Interviewer: The target is a flavodoxin family protein from Nocardia: MLARVVYESMFGNTAAIAQAISEGMGRYATVEILDVATAADAAAAPVDLLVVGAPTHAFGLSRRRTRCDAAGRTTAPVTVDIGVREWLDAAFTVPTGSRAAAFGTKAAAPSWLPGSAARGVAKRLRRLGYRLADDPMDFLVTDVTGPLVDGELQRARAWAERLVSSELARVAHPSETGQ

The starting binder is a nanobody: EVQLVESGGGLVQAGDSLRLSCTASGRTSSIIAMAWFRQAPGKEREFVSVILTVSGSTDYADSVRGRFSISADSAKNTVYLQMNSLKPEDTAVYYCAVPHIFSFNGRRRRETYQHWGQGTQVTVSS

How does it sit?

Designer: All three binding loops touch the target. Numbering each chain sequentially, CDR1 places I32 against target Y7, I33 and L34. CDR2 meets the target helix bearing Q19 and E23. In CDR3, F102 pairs backbone to backbone with target strand residue I33. These structures and all binding effects are predictions and may be mistaken.

Interviewer: What happens in the first trial, R27F/L52E/S57T/S103K?

Designer: Predicted binding is greatly reduced. In the parent sequence, R27 forms a salt bridge with target D41, L52 rests on target Q19, and S57 hydrogen-bonds to target E23, while S103 hardly participates. The variant cannot be placed reliably, so its new contacts are unknown and no single mutation can be blamed.

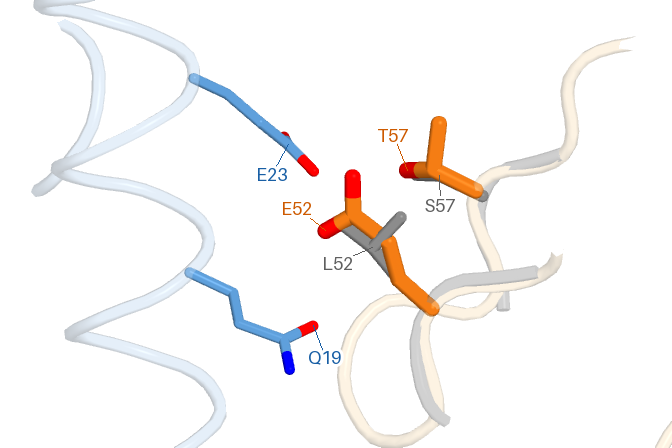
L52E and S57T laid onto the parent's pose near target Q19 and E23, with old side chains gray, new ones orange and target residues blue. Dashes in these pictures mark polar contacts in a single prediction; some don't hold up in repeat predictions, and the text doesn't count them.

Interviewer: And T28A/S57D?

Designer: That is predicted to impair binding. S57's hydrogen bond gives way to an aspartate beside target E23, and the two negative charges probably repel. Binder position 28 stays peripheral, but R27 loses its salt bridge and S29 its packing against target P77 and V78.

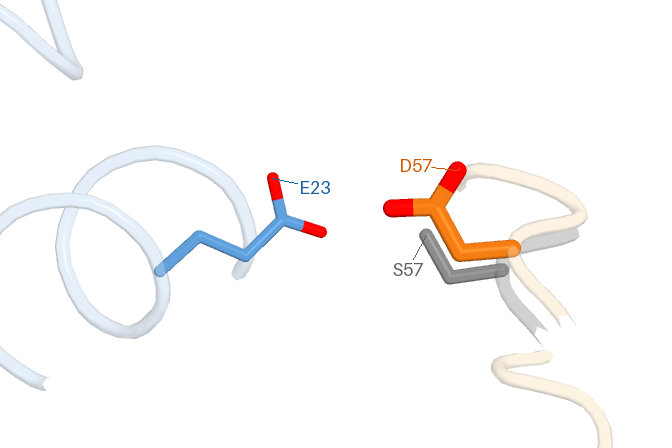
S57D beside target E23.

Interviewer: What about S29N/F102K?

Designer: It is much less likely to bind, by the model. S29 originally fits against a target loop and hydrogen-bonds to its T79, while F102 lies against target I33. Lysine may be a poor substitute on that hydrophobic surface, though there is no dependable structure to confirm it.

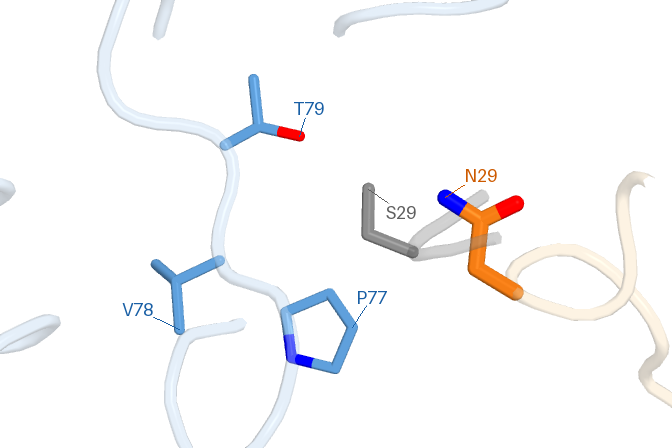
S29N with target P77, V78 and T79.

Interviewer: How does L52G/S55N fare?

Designer: Predicted binding falls sharply, leaving the nanobody's placement uncertain. Both original residues hold target Q19, L52 through packing and S55 through hydrogen bonds. Glycine removes a side chain and loosens the backbone, which could unsettle CDR2.

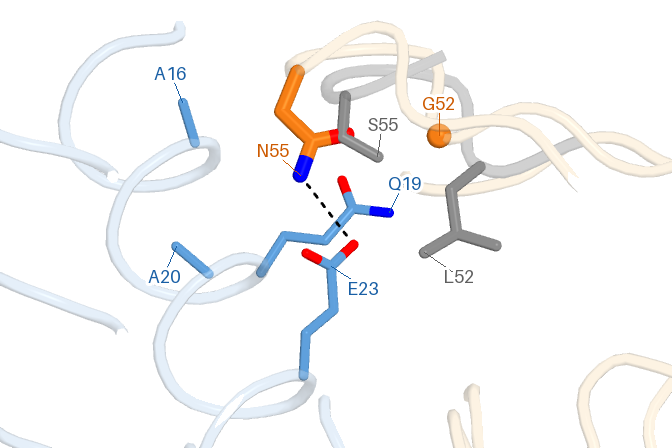
S55N and L52G with target A16, Q19, A20 and E23.

Interviewer: And R27H/F102Q?

Designer: This pair is predicted to impair binding severely, and no clear arrangement emerges. Mostly neutral histidine is a poor salt-bridge partner for target D41, and glutamine offers target I33 less hydrophobic surface than phenylalanine. Their effects cannot be separated here.

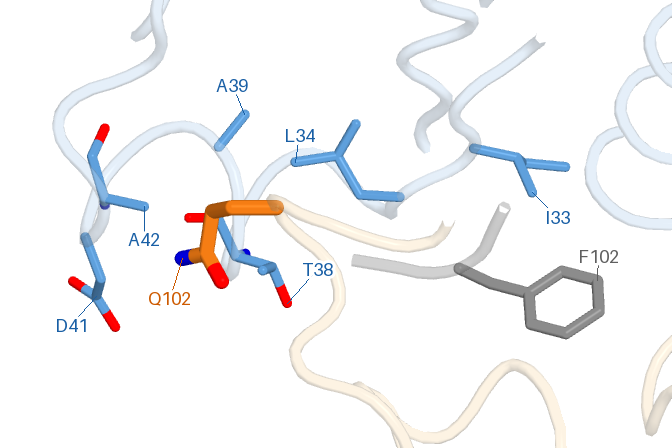
F102Q overlaid on the parent's pose, with target I33, L34, T38 and D41.

Interviewer: What does S55T/S103N do?

Designer: It is predicted to improve binding, and the variant becomes the parent sequence. T55 keeps serine's hydrogen bonds to target Q19 and adds packing against target A16 and Q19, plausibly through its extra methyl group. N103, like the serine before it, only grazes the target strand. Binder F104 gains contact with target G26, while I32 loses target L34. Either mutation could be responsible.

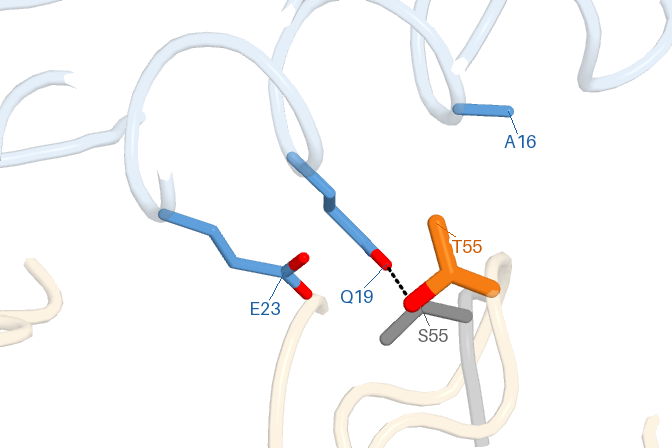
S55T with target A16, Q19 and E23.

Interviewer: From there, what about I32Y/V54S/T55I/I101D?

Designer: Predicted binding is far lower, with no trustworthy placement. The parent's I32 and I101 cover the target's strands, while V54 and T55 lie along its helix. Tyrosine may crowd the site, isoleucine lacks T55's hydroxyl, and D101 would bring a negative charge toward target E32.

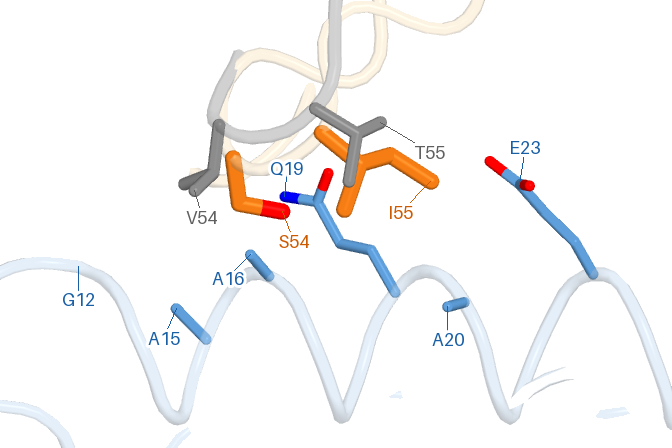
T55I and V54S superimposed on the parent's pose, with target A15, A16, Q19 and E23.

Interviewer: And S30G/N103Y?

Designer: The model finds it much less likely to bind and cannot settle on an orientation. Glycine removes the hydroxyl of S30, which hydrogen-bonds to target D35. Tyrosine may also be too bulky where N103 skirts target T30, V31 and E32.

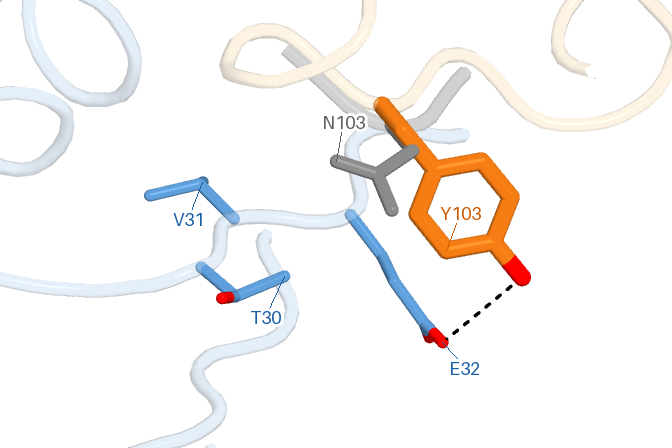
N103Y with target T30, V31 and E32.

Interviewer: What comes of R27I/I32L?

Designer: A large reduction in predicted binding. I27 cannot form arginine's salt bridge to target D41. Leucine branches differently from isoleucine, so L32 might fit target Y7 and I33 less well, but the complex is too uncertain to tell.

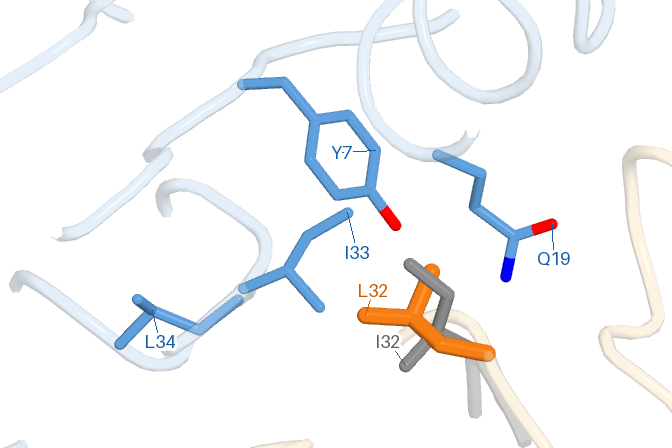
I32L with target Y7, Q19, I33 and L34.

Interviewer: How about S57R/H100T?

Designer: Predicted binding is essentially unchanged, so the parent sequence stays. R57 replaces a hydrogen bond with packing and a salt bridge to target E23, but approaches the positive target R157. T100 largely gives up histidine's contact with target T38, and binder V54 and F104 lose some packing. The gains and losses may cancel.

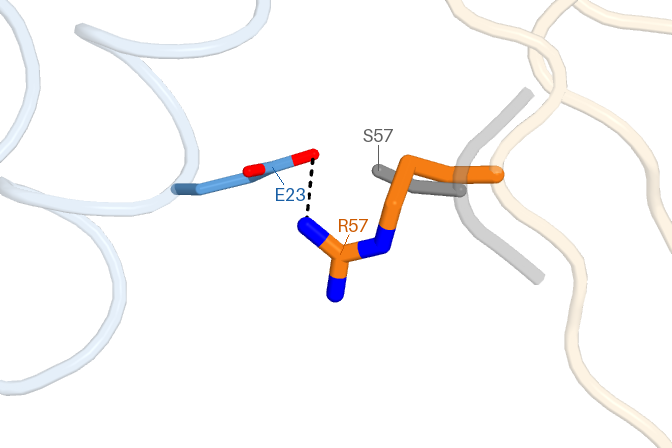
S57R beside target E23.

Interviewer: And S30K/F102T?

Designer: It is predicted to impair binding greatly, with no reliable complex. The original residues contact target D35 and I33, respectively. Lysine could in principle pair with that aspartate, but may be too long for serine's place, and threonine lacks phenylalanine's broad packing surface.

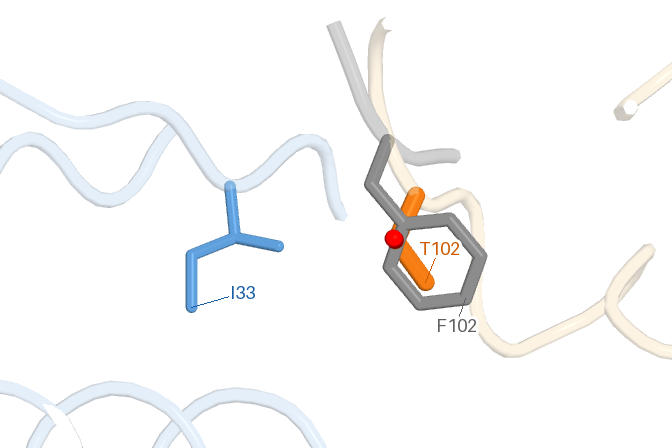
F102T beside target I33.

Interviewer: What happens with V54A/F104N/N105E/T112L?

Designer: Predicted binding is improved, and all four mutations enter the parent sequence. The smaller A54 loses target G12 but retains target A15, A16 and Q19, adding a backbone hydrogen bond to that glutamine. Binder T55 trades one hydrogen bond to target Q19 for one to E23.

In CDR3, N104 gives up phenylalanine's packing against target E23 and G26. It takes over N105's hydrogen bonds to the backbone of target A29 and V31, a job suited to an amide, while E105 still rests on target T30. Binder position 112 has no lasting contact before or after. Both loops may fit better, but no mutation earns the credit alone.

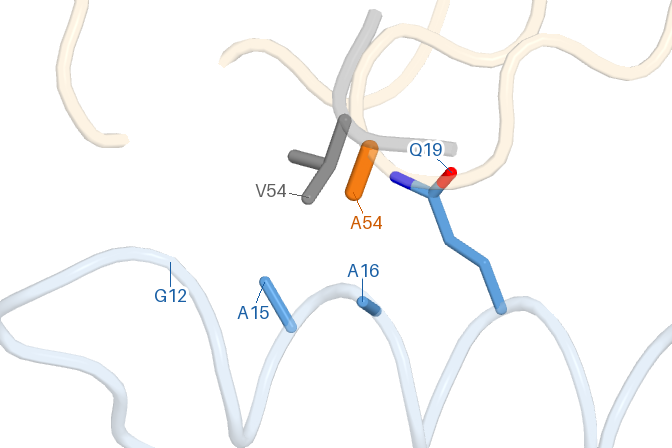
V54A with target G12, A15, A16 and Q19.

Interviewer: And I32L/T53A?

Designer: By the model, this is far less likely to bind. L32 keeps target Y7 and I33 but loses isoleucine's packing against target Q19 and L34. Binder position 53 remains marginal, yet its neighbors L52 and T55 release target Q19 and E23, respectively. Isoleucine's shape seems important, although T53A could also disturb CDR2.

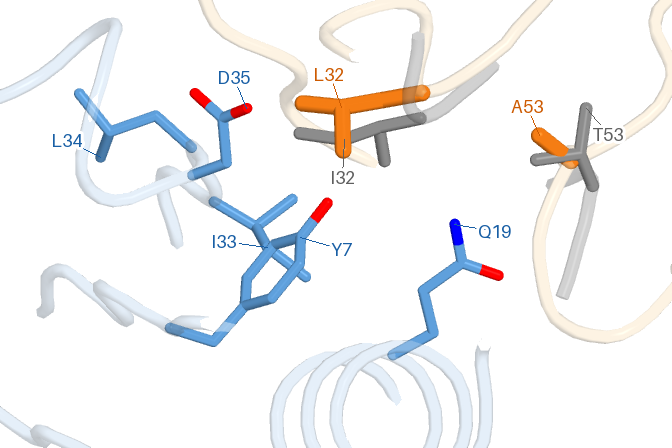
I32L and T53A with target Y7, Q19, I33, L34 and D35.

Interviewer: What about R27L/A54Y?

Designer: Predicted binding stays about the same, and neither mutation is kept. Y54 retains alanine's contacts and reaches target G12. CDR2 gains other contacts, while CDR1 loses some, including S29's hydrogen bond to target T79. R27 only brushes target D41 in this parent, and L27 is similarly peripheral, suggesting that the earlier losses involving R27 owe more to the accompanying mutations.

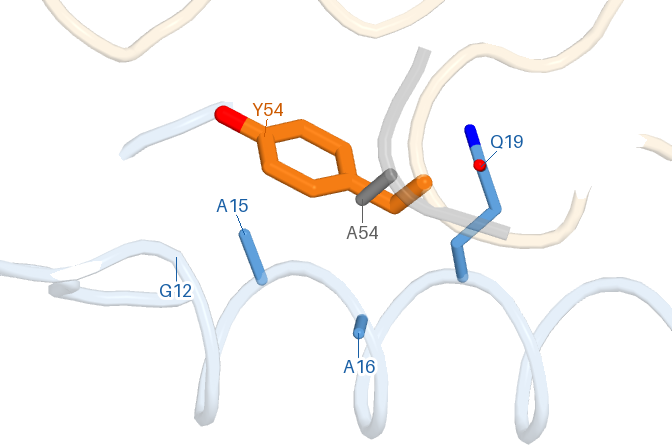
A54Y with target G12, A15, A16 and Q19.

Interviewer: And H100R/G106L?

Designer: This is predicted to improve binding, and both mutations are kept. The contacts do not explain why: R100, like the histidine, only skims target T38, and binder position 106 makes no consistent contact as either residue.

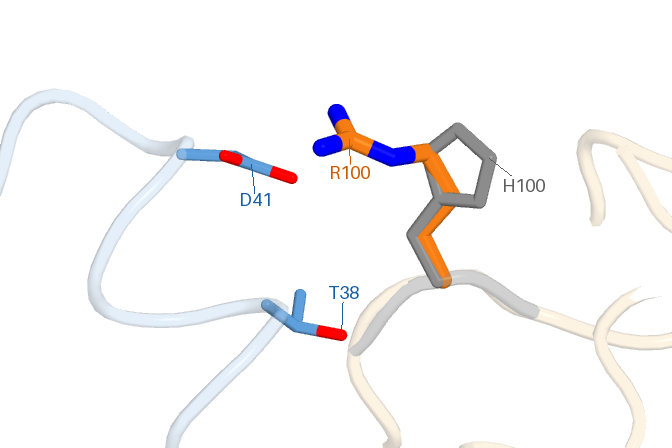
H100R with target T38 and D41.

Interviewer: Which design is best overall?

Designer: The one carrying V54A/S55T/H100R/S103N/F104N/N105E/G106L/T112L. Its predicted binding is greatly improved over the start, and its interface is modelled with confidence. Its sequence is: EVQLVESGGGLVQAGDSLRLSCTASGRTSSIIAMAWFRQAPGKEREFVSVILTATGSTDYADSVRGRFSISADSAKNTVYLQMNSLKPEDTAVYYCAVPRIFNNELRRRRELYQHWGQGTQVTVSS

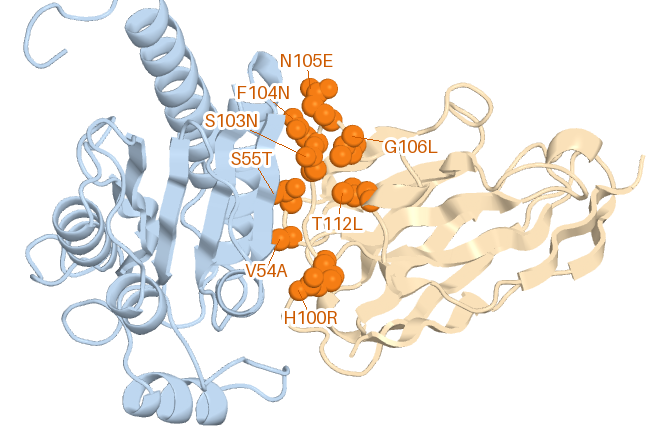
The final complex, with the target pale blue, the binder pale orange and side chains that differ from the start as orange spheres.

Interviewer: What does this target want from a binder?

Designer: Along the target's strands, the predictions favor hydrophobic packing from binder I32, I101 and F102, with an amide at binder position 104 bonding to exposed target backbone. Small hydroxyl side chains at binder positions 29 and 30 suit target T79 and D35.

Against the helix bearing target Q19 and E23, they favor hydrophobic L52, a threonine at 55 that both packs and hydrogen-bonds, and a hydrogen-bond donor at 57. Binder position 54 accommodates alanine, valine or tyrosine, and R27 appears replaceable.

They argue against an acid near target E23, polar replacements for F102, and changes to S30, L52 or I32, even from isoleucine to leucine. Because every trial combines mutations, each of these preferences remains an inference.